Interviewer: The target is the phosphocarrier protein HPr from Entomospira: MISKTITITSPIGLHSRLAAGFVEQAKRFHSEIKMQRGEIFCNAKEFLKVLKLSVTQDSQVTLWVEGDDEEDALAQLSHYLETLTDQEIPMLDDDEAALLLQNAKKS

The starting design is a 75-residue minibinder: MSAREREREFHVKMFKSVIKTYKKDPEEAFEALELFPLQDLLYFAKYFIEEYGDDKKLARLKEKLERVIVEKAAQ

Predicted starting complex, target first:
């Protein structure tokens, strides 16, 4: 088992889209991978668990990795966390968003 | 594949994770919906309408999604 602590510098932290990308990367490895923030641990291959850690800017996150590919996994996943970049691509135009909001209010 | 199409696929995967969780543990899925920004939730609502319509098995999930959308829009 090996580990590394990364300080998250992204202004949006490990937000939903970035967390999804991290988890997809983690799933490529055979090793067991845990993500830790403070006293809370989760399986890094479970998207909603990673999201629930609520990793924000300046958080310290520790990766714990154990398995046959543990060194490659730790290197690539820590690199992902150290180089977080996010480009927002709008999924809805303003009219679509307004309609969907109105539909939700009718419920 | 375009950047927009790749981003759409990612959003679909995120919501499918919520649906999969709902089928195992509805309360965990309800808690997870609170973690998404409004923009993601609105897209999930669009995807829900297009892919599931009025599927009764997902009625509670749809209701919760709509409530969280309204709550976040009021902030």
């Amino acid at each position: 088992m090996i580990s590394k602590t990364i300080t998250i510098t992204s202004p949006i932290g490990l937000h939903s889209r970035l967390a999804a990308g991290f988890v997809e990367q983690a799933k490529r490895f055979h090793s067991e991978i845990k993500m830790q923030r403070g006293e809370i641990f989760c399986n890094a291959k479970e998207f909603l668990k990673v999201l629930k850690l609520s990793v924000t800017q300046d958080s310290q996150v520790t990766l714990w990795v154990e398995g046959d590919d543990e060194e490659d996994a730790l290197a690539q996943l820590s690199h992902y966390l150290e180089t977080l970049t996010d480009q927002e691509i709008p999924m809805l135009d303003d009219d679509e968003a307004a309609l969907l909001l109105q539909n939700a209010k009718k419920s | 594949m375009s950047a927009r199409e790749r981003e759409r696929e990612f959003h679909v995967k995120m919501f499918k994770s919520v649906i999969k969780t709902y089928k195992k543990d509805p309360e965990e899925a309800f808690e997870a919906l609170e973690l998404f920004p409004l923009q993601d939730l609105l897209y999930f609502a669009k995807y829900f309408i297009e892919e599931y319509g009025d599927d009764k098995k997902l009625a509670r999930l749809k209701e919760k999604l709509e409530r969280v959308i309204v709550e976040k829009a009021a902030q």

Where do they meet?

Designer: Binder helices 1 and 2 and the following loop cover the target's S16 to E24 and F47 to K52. Helix 1 also reaches the target loop around M91, while helices 3 and 4 follow the target's C-terminal region. All structures and outcomes here come from computation, not from measurement.

Interviewer: Each trial is compared with the incumbent, the best design so far. What happens with E7Q+F36E+K46A?

Designer: It scores far below the starting design, with no reliable pose. The replacements remove E7's salt bridge to target R17 and K46's to target E96, and put a charge where F36 meets target F47, L48 and L51. Any of these could be responsible.

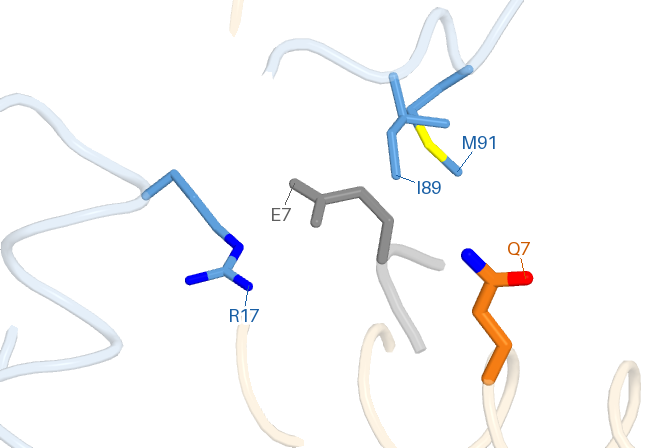
E7Q overlaid on the earlier pose near target R17, I89 and M91, with the old side chain gray, the new one orange and target residues blue. Only one of the repeated predictions is pictured each time, with dashes for its possible hydrogen bonds; the text counts only contacts that most of the models share.

Interviewer: And R4M+E7V+K46V?

Designer: Predicted binding is much weaker, again without a dependable structure. Valines cannot form those salt bridges, and methionine cannot reproduce R4's hydrogen bonds to the backbone of target P90 and M91.

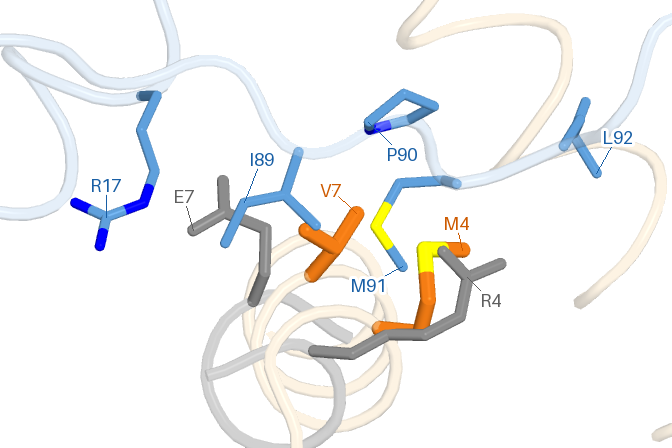
E7V and R4M overlaid on the earlier pose, with target R17 and I89 to L92.

Interviewer: What about E7Y+R8F+D40E?

Designer: The predicted effect is negative. Y7 keeps the packing and hydrogen-bonds to target I89's backbone, but gives up the salt bridge to target R17. F8 loses R8's contact with target M91. E40 retains the hydrogen bond to target S16 and pairs with R17, perhaps compensating in part.

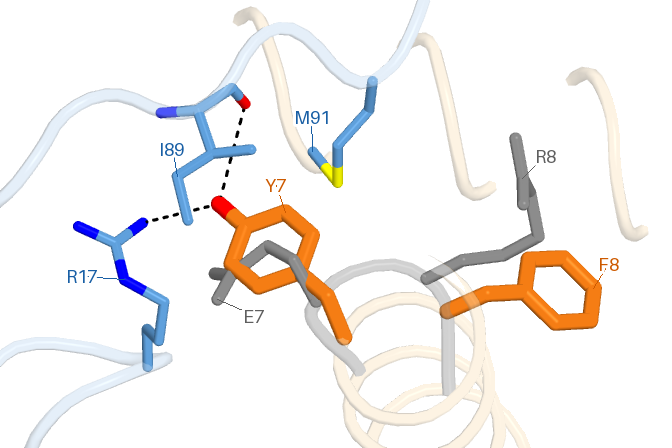
E7Y and R8F beside target R17, I89 and M91.

Interviewer: How does F36Y fare?

Designer: It is predicted to bind far worse, and no pose is trustworthy. F36, in the binder's loop, lies against target S16, F47, L48 and L51. Tyrosine adds only a hydroxyl, so I infer that this mostly hydrophobic patch lacks room or a partner for it.

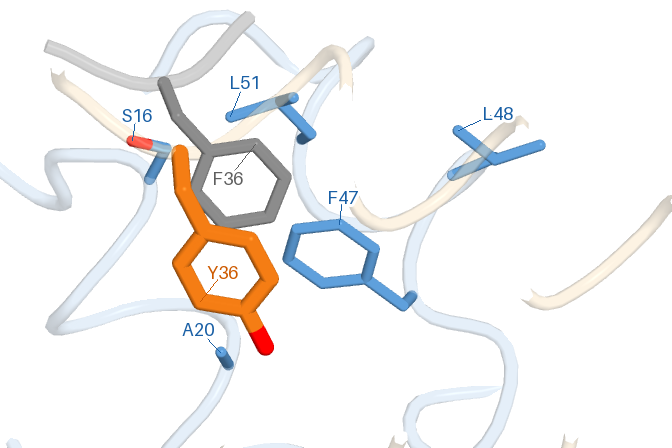
F36Y with target S16, A20, F47, L48 and L51.

Interviewer: What does S17L do in binder helix 1?

Designer: It scores well below the incumbent. Leucine, like serine, only grazes target F47 and L48, while binder F10 loses target G21 and binder M14 loses target S16. The added bulk may shift the helix.

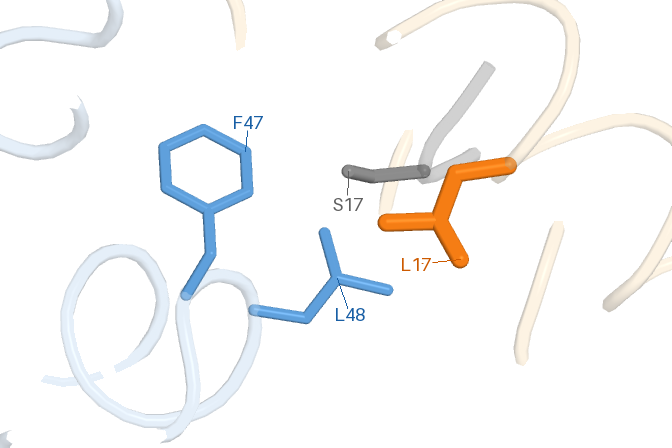
S17L near target F47 and L48.

Interviewer: And R4M alone?

Designer: Predicted binding is essentially unchanged, so the incumbent stays. The hydrogen bonds to the target backbone go, but methionine packs against target I89 and M91, apparently a fair exchange. That points toward E7V or K46V in the earlier combination.

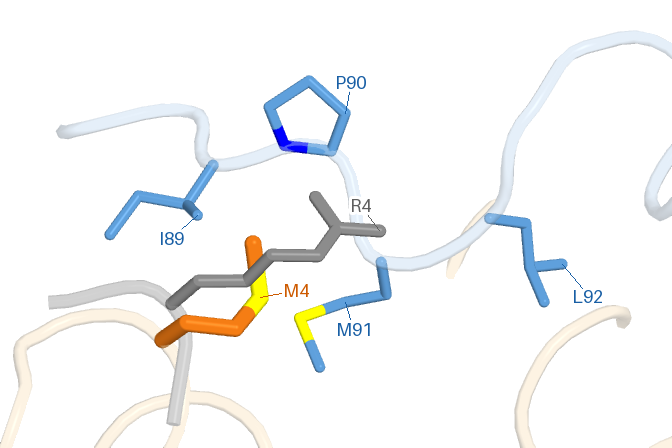
R4M beside target I89 to L92.

Interviewer: What comes of R8Q+E28D+Y43H?

Designer: The predicted effect is strongly negative. Q8 and H43 both lose target M91, though H43 keeps L92. In helix 2, the shorter D28 pairs with target K52 instead of K49. Thinner packing around M91 may matter, but the replacements cannot be separated.

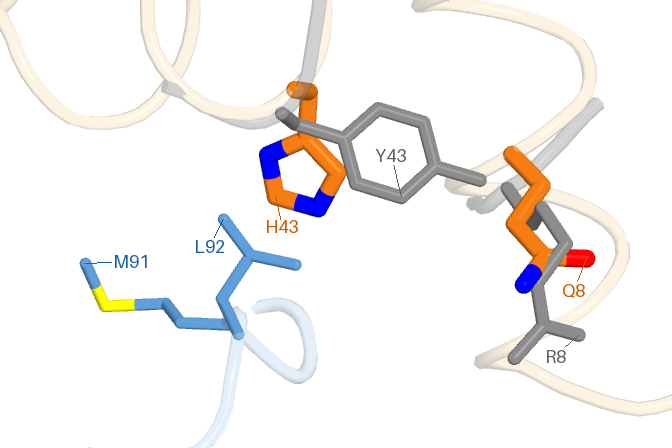
Y43H and R8Q with target M91 and L92.

Interviewer: How about I69Y in helix 4?

Designer: It is predicted to impair binding severely, leaving the pose uncertain. I69 rests against target A104, and a large aromatic ring probably does not fit between these helices.

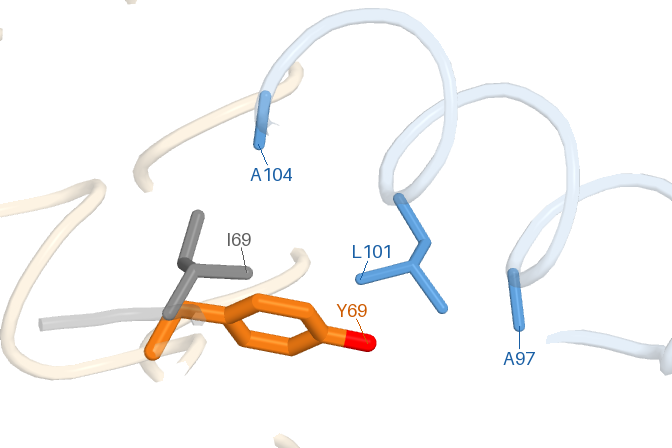
I69Y near target A97, L101 and A104.

Interviewer: And E7V+E28H+L42E?

Designer: This scores far below the incumbent, with no convincing complex. It removes the acids paired with target R17 and K49. It also puts a carboxylate where L42 meets target A97, L100 and L101, and burying a charge among hydrophobic groups is usually costly.

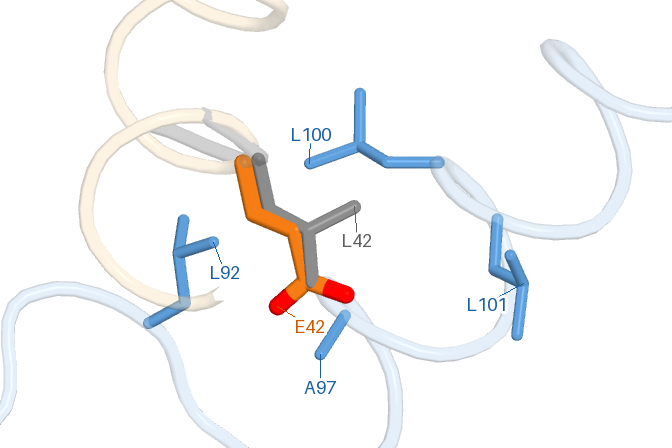
L42E overlaid on the earlier pose, with target L92, A97, L100 and L101.

Interviewer: What happens with F10Y+A32N+L35T?

Designer: Predicted binding is far weaker. F10 spans target R17, A20, G21 and E24, whereas Y10 keeps only G21. N32 still touches target L48, but the smaller, more polar T35 loses L35's packing on target L51 and K52. Reduced hydrophobic coverage is a plausible cause.

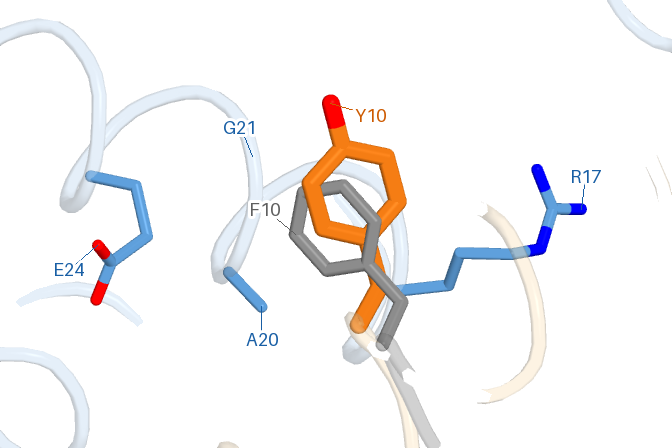
F10Y with target R17, A20, G21 and E24.

Interviewer: What does S17H give?

Designer: It is predicted to bind much worse. Histidine gains a hydrogen bond to target E24 and packing on F47, but binder E7 loses its salt bridge to target R17 and its contact with M91. Both larger residues tried here disturb helix 1's contacts, suggesting this position should stay small.

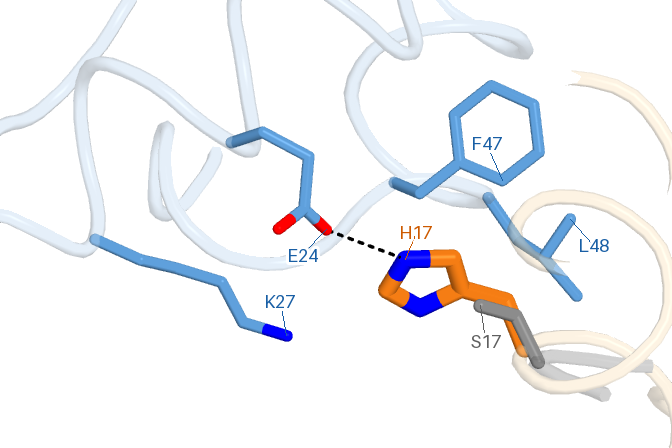
S17H among target E24, K27, F47 and L48.

Interviewer: And its neighbor, with V18L?

Designer: It scores about level with the incumbent and is not kept. Leucine touches target L48 just as valine does. Some helix 1 contacts with target A20 and M91 disappear, without an evident net cost.

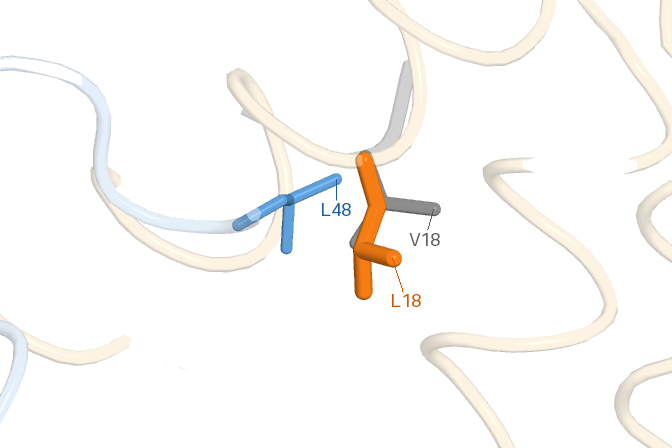
V18L beside target L48.

Interviewer: What about E66D in helix 4?

Designer: It is predicted to improve binding greatly and becomes the incumbent. Like glutamate, aspartate packs against target A104 and S107 and hydrogen-bonds to S107. A shorter, less flexible side chain might suit that spot, but the contacts do not explain the gain.

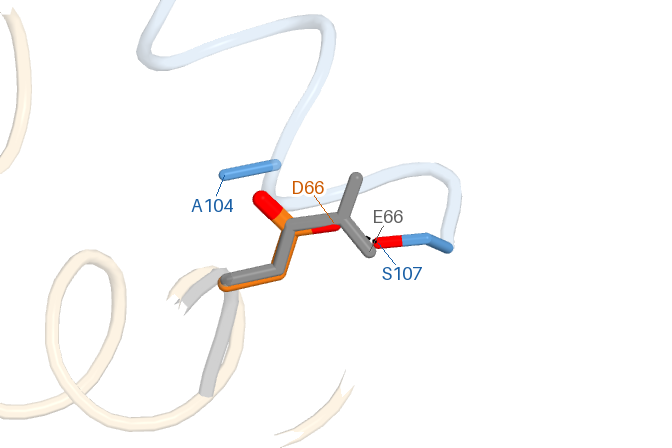
E66D with target A104 and S107.

Interviewer: With D66 carried forward, how does E7Q do?

Designer: The predicted effect is large and negative. Glutamine is similar in size but neutral, and it loses target R17 and M91, keeping only I89. This isolates position 7 and suggests its charge matters, consistent with every earlier replacement there.

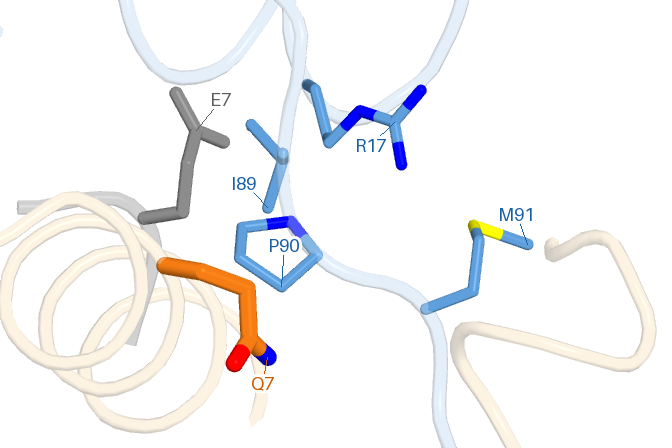
E7Q near target R17, I89, P90 and M91.

Interviewer: And E28D+K46I+I49R?

Designer: Predicted binding is much weaker. D28 again switches from target K49 to K52. In helix 3, I46 keeps target L100 but cannot pair with E96, and R49, like the isoleucine it replaces, hardly reaches the target. Binder R4 also loses its hydrogen bonds to the target backbone. No single cause is isolated.

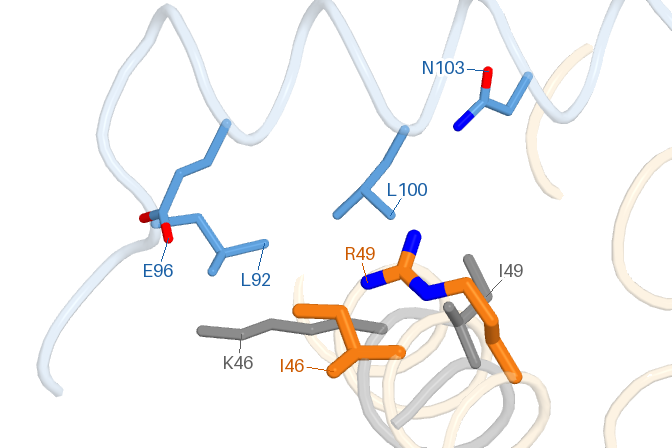
K46I and I49R with target L92, E96, L100 and N103.

Interviewer: What does F36M do?

Designer: It scores far below the incumbent. Methionine is hydrophobic, yet it loses target F47, L48 and L51 and only brushes S16. Together with the tyrosine result, this suggests the patch needs a rigid, wholly nonpolar ring.

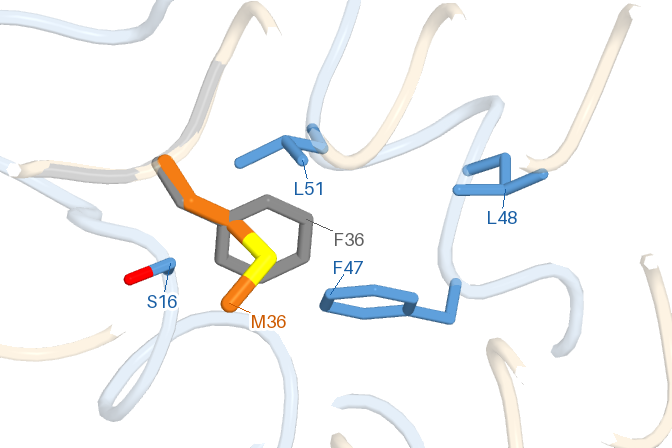
F36M with target S16, F47, L48 and L51.

Interviewer: And F10I+H11M+Q39E?

Designer: It is predicted to bind better and becomes the incumbent. I10 keeps only target R17 from F10's contacts, and M11 lies against R17 where H11 touched target M91. Q39 hardly meets the target, whereas E39 forms a salt bridge with R17 and a hydrogen bond to M91's backbone. Binder D40 now pairs with R17 too. Surrounding that arginine with acids and nonpolar packing may explain the gain, though no replacement can be credited alone.

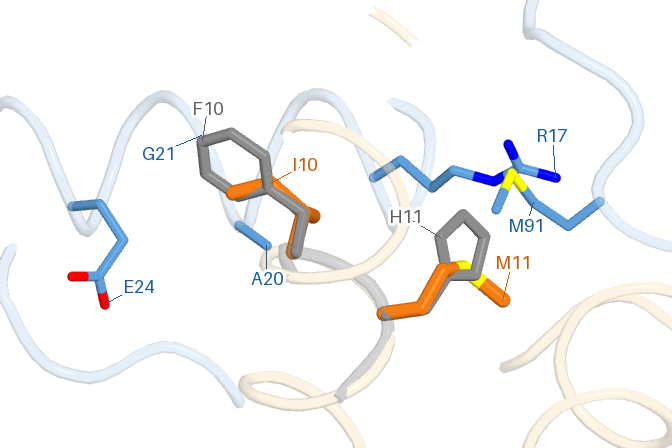
F10I and H11M with target R17, A20, G21, E24 and M91.

Interviewer: Which design is best overall?

Designer: The one carrying F10I+H11M+Q39E+E66D. It scores far above the start and has a confidently predicted interface: MSAREREREIMVKMFKSVIKTYKKDPEEAFEALELFPLEDLLYFAKYFIEEYGDDKKLARLKEKLDRVIVEKAAQ

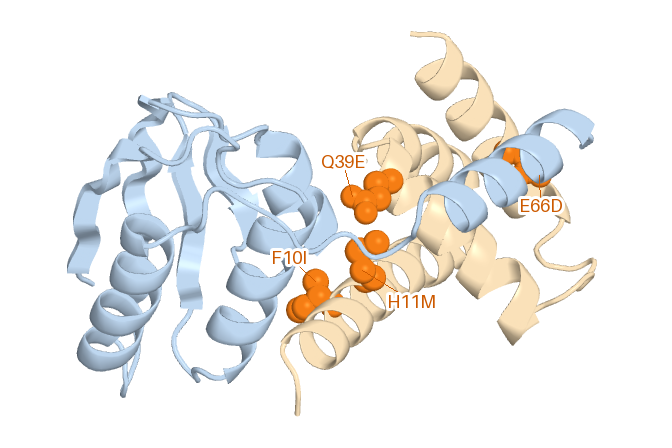
The final complex, with the target pale blue, the binder pale orange and side chains that differ from the start as orange spheres.

Interviewer: What does this target want from a binder?

Designer: The predictions favor acids around target R17: E7 has the clearest support, joined by E39 and D40, with I10 and M11 packing alongside. They favor phenylalanine at binder position 36 against target F47 and L51, with M14 and L35 nearby. Along the target's C-terminal region, they favor aliphatic side chains at binder positions 42 and 69, and aspartate at 66 beside target S107.

Binder L35, L42, Y43 and the salt bridges from E28 and K46 look worth keeping, though they change only in combinations. Positions 4 and 18 tolerate the hydrophobic replacements tried. The predictions argue against neutralizing E7, enlarging S17, putting tyrosine at 69, or replacing F36 even with a close relative.